User: The target is a DUF3368 domain-containing protein, possibly just one domain of it, and the binder is an 87-residue minibinder.

Target sequence: MPVVSDSTPLIHLAKIDRLELLREFFGEIIIPEAVYRECVLEGGNSEDALAIKNAKWIKVEKISDEKLKRALMLELDEGESEAIVLAIERNAELILIDDYDGREVARALGLKVVGTIGILLKAKLLGKIKSLREELERLKATGFWLSEEFYERILKETGEL

Starting binder: MKKKKKEKKKKKVKKFLKKLEEFKEMLEKKVKEVEKKLEKAKKKGVKNGPELEKKLKEIQEMISDVKDVLEFNEIVGIEELEEEEEE

Folding the sequences together gives this model.
Amino acid sequence: MPVVSDSTPLIHLAKIDRLELLREFFGEIIIPEAVYRECVLEGGNSEDALAIKNAKWIKVEKISDEKLKRALMLELDEGESEAIVLAIERNAELILIDDYDGREVARALGLKVVGTIGILLKAKLLGKIKSLREELERLKATGFWLSEEFYERILKETGEL
Amino acid sequence: MKKKKKEKKKKKVKKFLKKLEEFKEMLEKKVKEVEKKLEKAKKKGVKNGPELEKKLKEIQEMISDVKDVLEFNEIVGIEELEEEEEE
């Protein structure tokens, strides 16, 4: 099953030391060149950039449809645009993307989407993490925005509130 | 033995997903309520319009997050439940 990722889920999961969840769920994932640039080349020597660089199960691939990329960039940034193009070209069943506008565009193009919260929540449901609350607090500390109402609801329904 | 434990775990996940679907439906109702308030604010000369627009966006983002979880569980759940040969 091809799974494509944008930058944000990779960066945030790496920052909270949970990048391995993606390997556990998907085995390999693919990313476009723009996402690699954002996560690894622009990240310098940060711990999250190094974690992503060293993840051998993340494969970098090139897109072909530059016209579609340019059309998407009218609304989305370069990483999101390339990730959506790559997902279409590889007939991906799932794209990892956090930005609301990017998720809605991907859905409109027939792609299934999941964000960082969905990854952590599924990990909790499968017993791969012990405390969703702790992971969400770490995620918030990285600057990831999460509404308090959604935070409280998912903790209540997973038995942590 | 093993089958019973697996079935109990599936029931727990299914119950969680049902509650999350109910939460999504509640949020969709809230969107309609906020949209009505926003329409009234426009007619009366926009005193709290920006605050209402922000609230609407936040609720829509929560709905999107809930959709992510529901769709992801179908995909990954299907793969995890991919049947070995019956019989």

What is the site like?

Reply: It is mostly helical. The target offers hydrophobic side chains, including Phe25, Phe26, Leu121, Trp145 and Phe150, alongside basic Arg103, Arg107 and Lys122 and acidic Glu149 and Glu157. The binder meets them mainly with two helices. All structures and binding effects here are computed predictions, not experimental measurements.

User: Each step changes the working design, the best binder so far. What comes of swapping in L20M and V76L?

Reply: The pair ranks better and is carried forward. In the binder's first helix, Met20 reaches the target's Ile154, where leucine has no lasting contact. In the second helix, Leu76 keeps valine's contact with the target's Lys122 and adds Phe25. Longer reach toward hydrophobic surface plausibly helps, though either swap could be responsible.

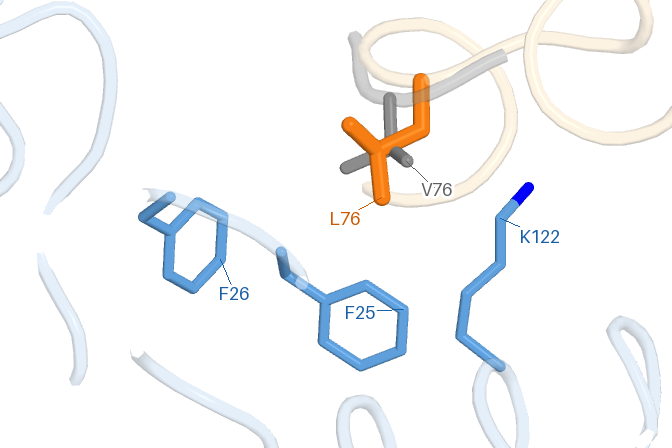
V76L near the target's Phe25, Phe26 and Lys122, with the old side chain gray, the new one orange and target residues blue. In every panel, a dashed line is a polar contact in that particular model; the text follows the consensus of the predictions, so the two can differ.

User: What about D65W with N73E?

Reply: This is predicted to bind better, so both swaps stay. Midway along the second helix, Asp65 has a salt bridge to the target's Arg103 and touches Phe150. Tryptophan trades the bridge for broad packing against Arg103, Ile117, Trp145, Leu146, Ser147 and Phe150, a largely hydrophobic patch that seems suited to a big ring. Glu73 turns asparagine's hydrogen bond with the target's Lys122 into a salt bridge. Nearby, the binder's Glu74 pairs with the target's Lys112.

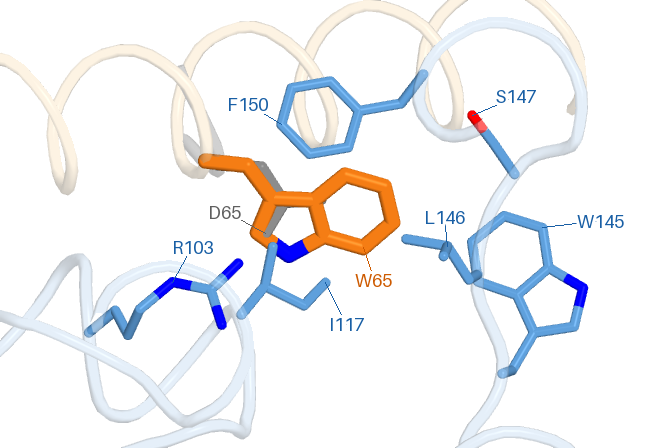
D65W among the target's Arg103, Ile117, Trp145, Leu146 and Phe150.

User: And F72M with E84H?

Reply: The ranking is about the same, and the working design stands. In the second helix, Met72 keeps phenylalanine's contacts with the target's Phe25, Phe26, Val114, Ile119 and Lys122, losing Gly118. A flexible hydrophobic chain apparently serves about as well as the ring. In the binder's tail, Glu84 only grazes the target's Lys128, and histidine finds no regular partner.

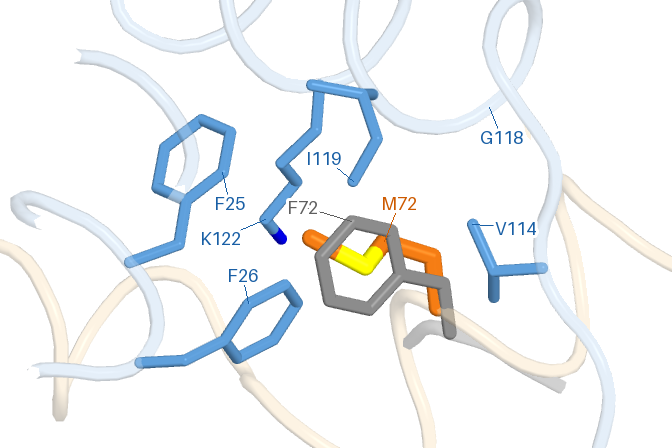
F72M beside the target's Phe25, Phe26, Val114, Ile119 and Lys122.

User: How do K57R and E80S fare?

Reply: They leave the rank essentially unchanged and are not kept. Unlike lysine, Arg57 in the second helix rests on the target's Tyr100 and forms a salt bridge with Asp101, yet no gain follows. Tail position 80 stays clear of the target with either residue.

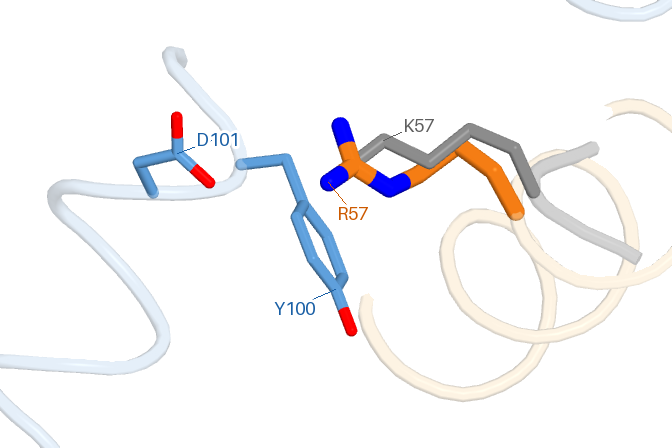
K57R near the target's Tyr100 and Asp101.

User: Suppose the swaps are F23I and I75T.

Reply: That design ranks worse and is dropped. The first helix's Phe23 lies against the target's Phe150 and Arg153; isoleucine keeps Arg153 and picks up Glu157 but loses Phe150. At the far end of the second helix, Ile75 touches the target's Met1, Leu94 and Lys112, while the smaller, polar threonine touches Glu93 and Leu94. Lost hydrophobic packing at either position could explain the result.

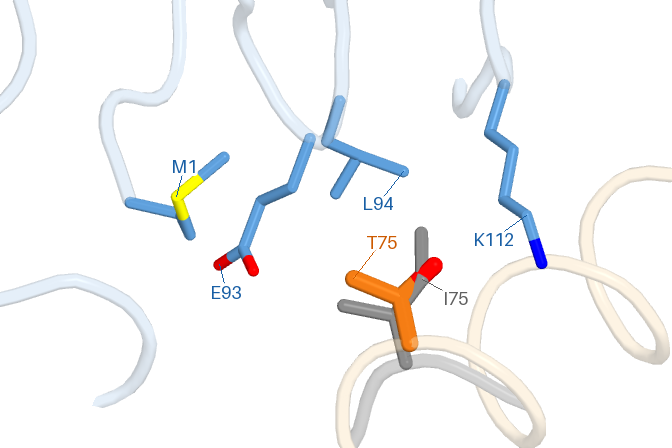
I75T with the target's Met1, Glu93, Leu94 and Lys112.

User: What happens with K30Y and E73Q?

Reply: The binder is predicted to bind worse, so neither is adopted. Lys30, in the first helix, has a salt bridge to the target's Glu149 that tyrosine replaces with nothing. Gln73 holds the target's Lys122 by a hydrogen bond instead of a salt bridge, and the binder's Glu74 also loses its bridge to the target's Lys112. Matching the target's charges appears to matter.

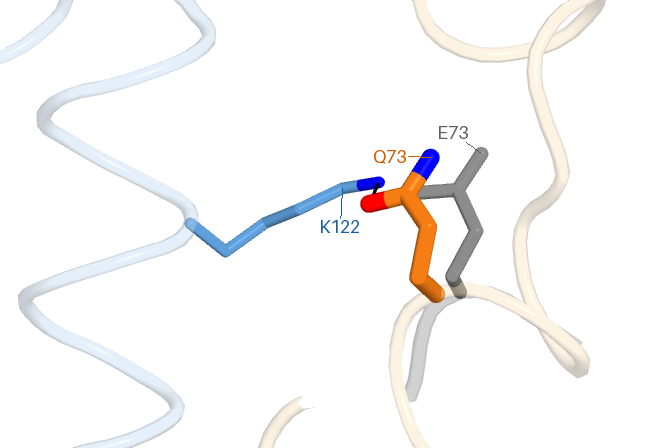
E73Q next to the target's Lys122.

User: How about K30R, E71T and F72M together?

Reply: They rank better, and all three join the working design. Arg30 preserves the salt bridge to the target's Glu149. In the second helix, Thr71 settles against the target's Val114, giving up glutamate's bridge to Arg107 and hydrogen bond to the Val113 backbone. Met72 again keeps most of phenylalanine's packing. The contacts do not clearly explain the gain, and no swap can take sole credit.

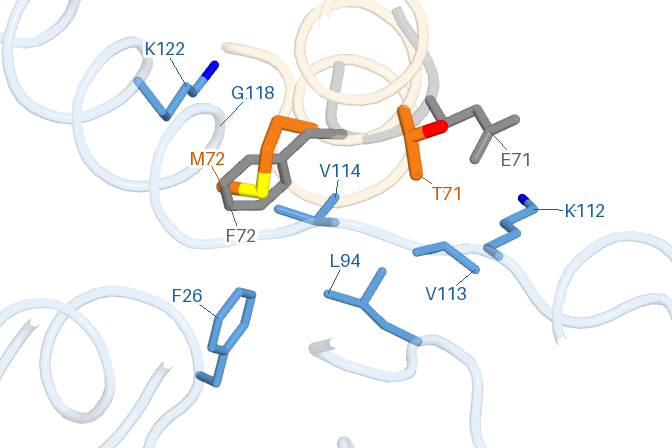
F72M and E71T near the target's Phe26, Val113, Val114 and Lys122.

User: What does K57R do alongside L81V and E84H?

Reply: The design ranks about level and is set aside. Lys57 already touches the target's Tyr100 here, and arginine adds the Asp101 bridge. In the tail, Val81 newly meets the target's Leu126 and His84 brushes Phe25, while the binder's Glu61 loses the target's Trp145. These peripheral changes bring no net benefit.

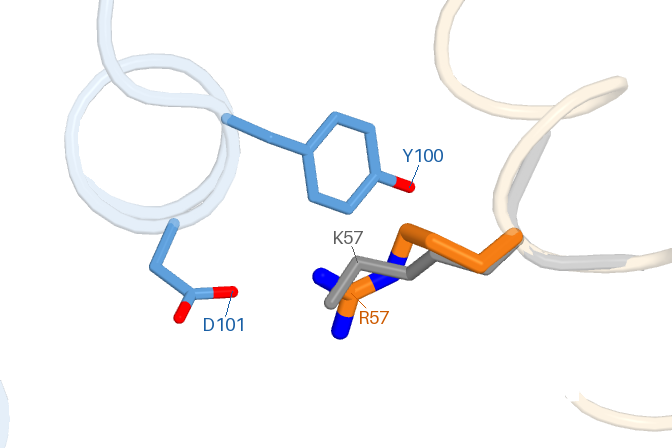
K57R beside the target's Tyr100 and Asp101.

User: And F23Y with L81V?

Reply: Predicted binding hardly moves, so the working design stays. Tyr23 retains the ring's packing on the target's Phe150 and Arg153, and its hydroxyl adds a hydrogen bond to Glu149. Val81 again reaches the target's Leu126. An exposed hydrogen bond competes with water, which may be why it adds little.

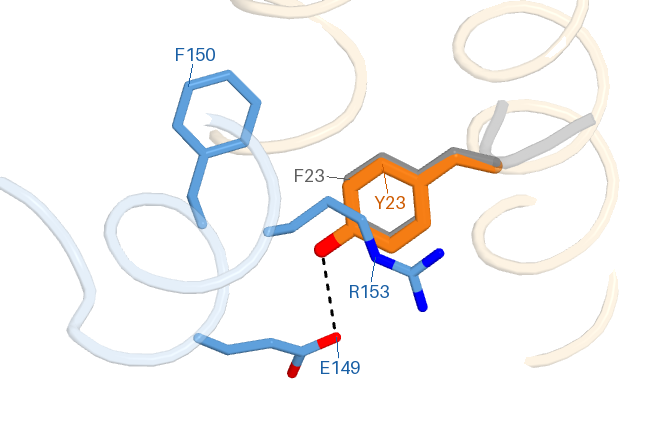
F23Y with the target's Glu149, Phe150 and Arg153.

User: What follows from K9R, M26V and K57R?

Reply: The rank is much as before, and none is retained. Early in the first helix, Arg9 still touches the target's Leu126 but loses lysine's hydrogen bond to its backbone. The binder's Met26 only skims the target's Glu149, so valine has little to lose by missing it. Arg57 bridges to the target's Asp101, again without an overall gain.

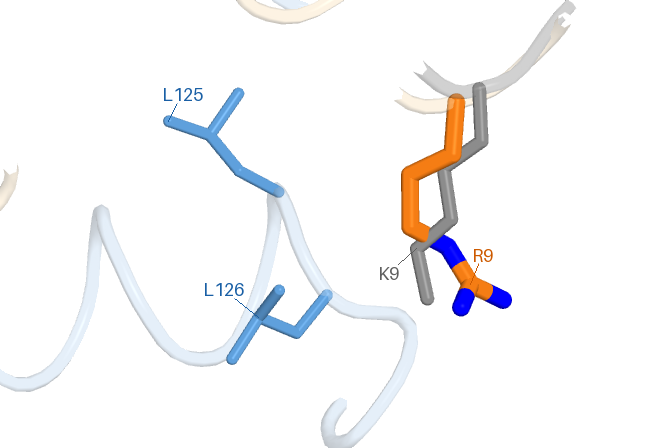
K9R near the target's Leu125 and Leu126.

User: What if F23Y is paired with E84H?

Reply: It ranks about the same, leaving the working design as it is. Tyr23 keeps the target's Phe150 and Arg153 and bonds to Glu149, while neither residue at 84 engages the target. Tyrosine and phenylalanine look interchangeable at 23.

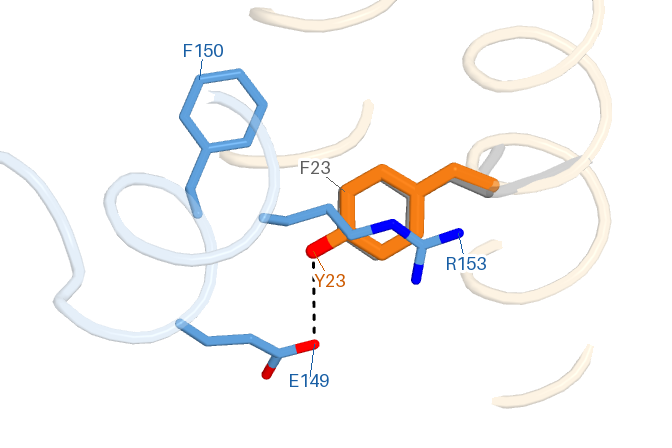
F23Y against the target's Glu149, Phe150 and Arg153.

User: How does the binder take R30E, E61D and G77L?

Reply: It ranks far worse, and the swaps are discarded. Glu30 loses the bridge to the target's Glu149 and brings a like charge to that region. In the second helix, the shorter Asp61 gains a bridge to the target's Arg103 but gives up packing on Tyr100 and Trp145. Just past that helix, Gly77 grazes the target's Lys122, whereas leucine has no partner and may restrict the loop. Charge reversal is a likely contributor, though it is not isolated.

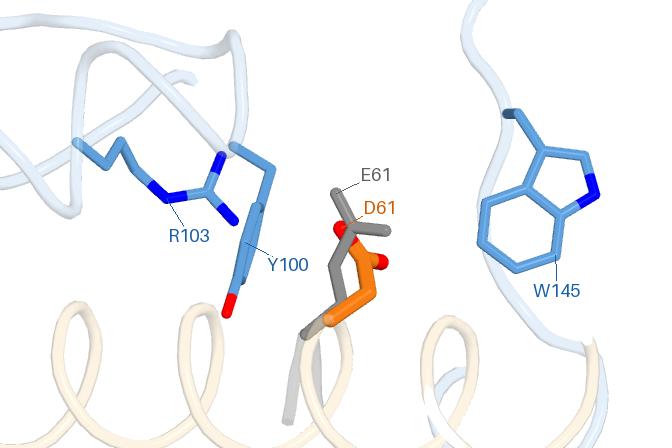
E61D among the target's Tyr100, Arg103 and Trp145.

User: What about K9Q, R30Y and W65G?

Reply: This set is predicted to bind worse and is left out. Gly65 scarcely reaches the target's Arg103 and Phe150, vacating tryptophan's place against Trp145, Leu146 and Phe150; glycine also tends to destabilize helices. Tyr30 loses the bridge to the target's Glu149, and Gln9 shifts its hydrogen bond from the target's Leu126 backbone to that of Leu125. The binder's Phe23 also parts from the target's Phe150. The losses at 65 and 30 are the likeliest causes.

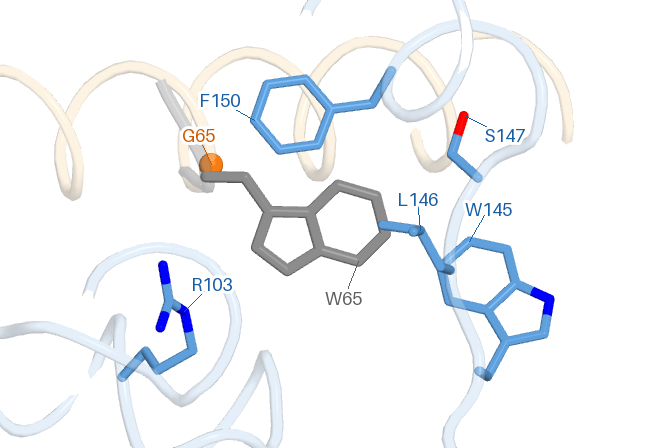
W65G by the target's Arg103, Trp145, Leu146 and Phe150.

User: And K4E with E84H?

Reply: There is no real change in rank, and neither is kept. These positions sit near opposite ends of the binder, and neither holds a contact with the target before or after, which probably explains the indifference.

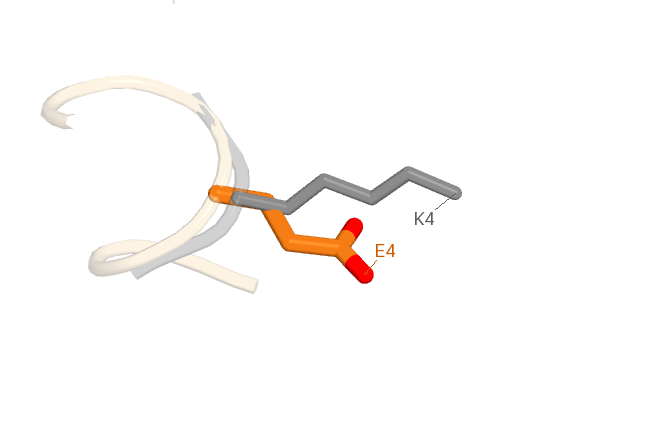
K4E, with no target residue close enough to be drawn.

User: What do E61M and M72Y bring?

Reply: They rank about even with the working design, which stays. Met61 keeps the target's Tyr100 and Trp145 and adds Arg103. Tyr72 leaves the target's Phe25, Phe26, Val114 and Ile119 to lie along Gly118, Leu121, Lys122 and Leu125, hydrogen bonding to the backbone of Gly118 and Lys122. The binder's Glu73 loses its salt bridge, and its Leu76 loses the target's Phe25. Gains and losses may cancel.

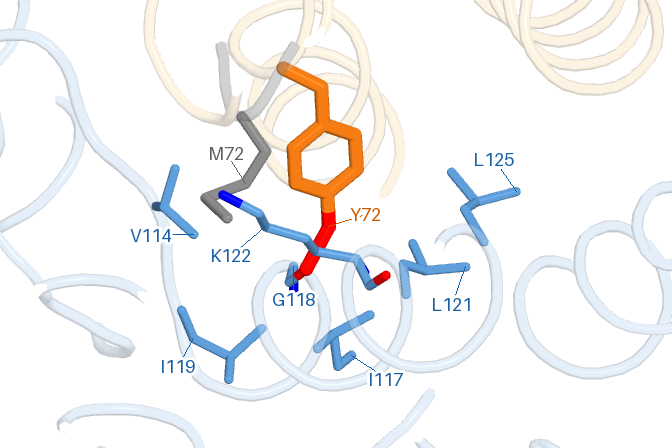
M72Y near the target's Gly118, Leu121, Lys122 and Leu125.

User: How do F23Q and W65Y turn out?

Reply: The result is predicted to bind far worse and is not carried forward. Gln23 hydrogen bonds to the target's Glu157 but abandons Phe150 and Arg153. Tyr65 keeps the target's Leu146 and Phe150, exchanging Trp145 for Ile117. A new bridge from the binder's Lys19 to the target's Glu157 does not compensate. Since the design with glycine at 65 falls less, suspicion rests on losing the ring at 23, though the accompanying swaps differ.

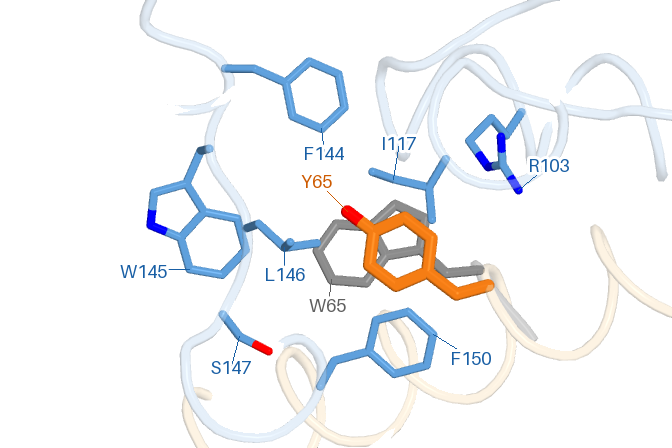
W65Y among the target's Ile117, Trp145, Leu146 and Phe150.

User: What about I75L with L76F?

Reply: The rank holds roughly steady, so the working design remains. Leu75 keeps the target's Glu93 and adds Leu94. Phe76 matches leucine, resting on the target's Phe25 and Phe26 with the same backbone hydrogen bond to Lys122. This end of the helix seems to accept different sizeable hydrophobic residues.

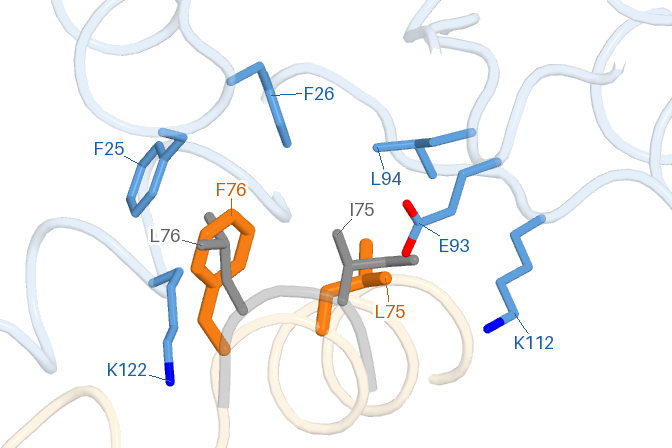
L76F and I75L near the target's Phe25, Phe26, Glu93, Leu94 and Lys122.

User: And K9L, E61R and D68P?

Reply: They rank far worse and are rejected. The second helix's Asp68 forms salt bridges with the target's Arg103 and Arg107, touches Val114 and hydrogen bonds to the Gly115 backbone. Proline only touches Arg107 and probably distorts the helix. The binder shifts, and its Ser64 loses hydrogen bonds to both arginines. Arg61 keeps the target's Trp145 but loses Tyr100, while Leu9 gives up the target's Leu126 and just grazes Leu125. Proline is the leading suspect, though the others may contribute.

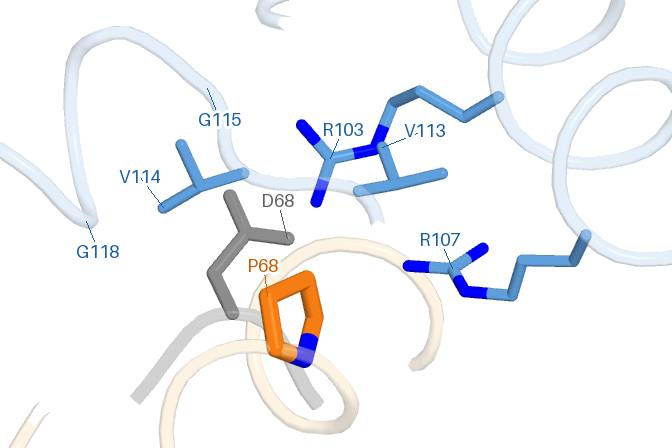
D68P with the target's Arg103, Arg107, Val114 and Gly115.

User: Which design comes out best overall?

Reply: The one carrying L20M, K30R, D65W, E71T, F72M, N73E and V76L. It ranks far better than the start, and its interface is predicted with confidence.

Final binder: MKKKKKEKKKKKVKKFLKKMEEFKEMLEKRVKEVEKKLEKAKKKGVKNGPELEKKLKEIQEMISWVKDVLTMEEILGIEELEEEEEE

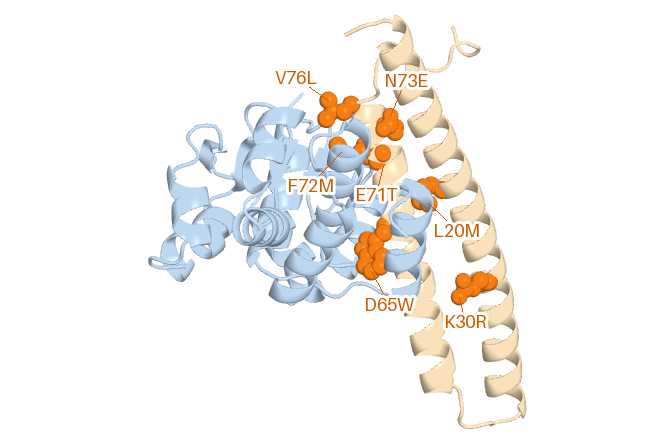
The whole final complex, with the target pale blue, the binder pale orange and side chains that differ from the start as orange spheres.

User: So what does this target want from a binder?

Reply: The predictions favor hydrophobic packing supported by matched charges, though swaps made in groups leave individual credit uncertain. Around the target's Phe150, they favor phenylalanine or tyrosine at binder position 23 and tryptophan at 65. The target's Phe25 and Phe26 suit methionine or phenylalanine at 72 and leucine or phenylalanine at 76. The binder's Phe16, never varied, covers the target's Leu121 and Leu125.

For polar contacts, they favor arginine or lysine at 30 facing the target's Glu149, and glutamate at 73 facing Lys122, although that bridge can be lost without a net cost. The binder's Asp68 and Ser64 are worth preserving opposite the target's Arg103 and Arg107.

Extra contacts from position 57 or the tail bring no evident gain. The predictions argue against removing the ring at 23, shrinking 65, losing or reversing the positive charge at 30, and putting proline into the helix at 68.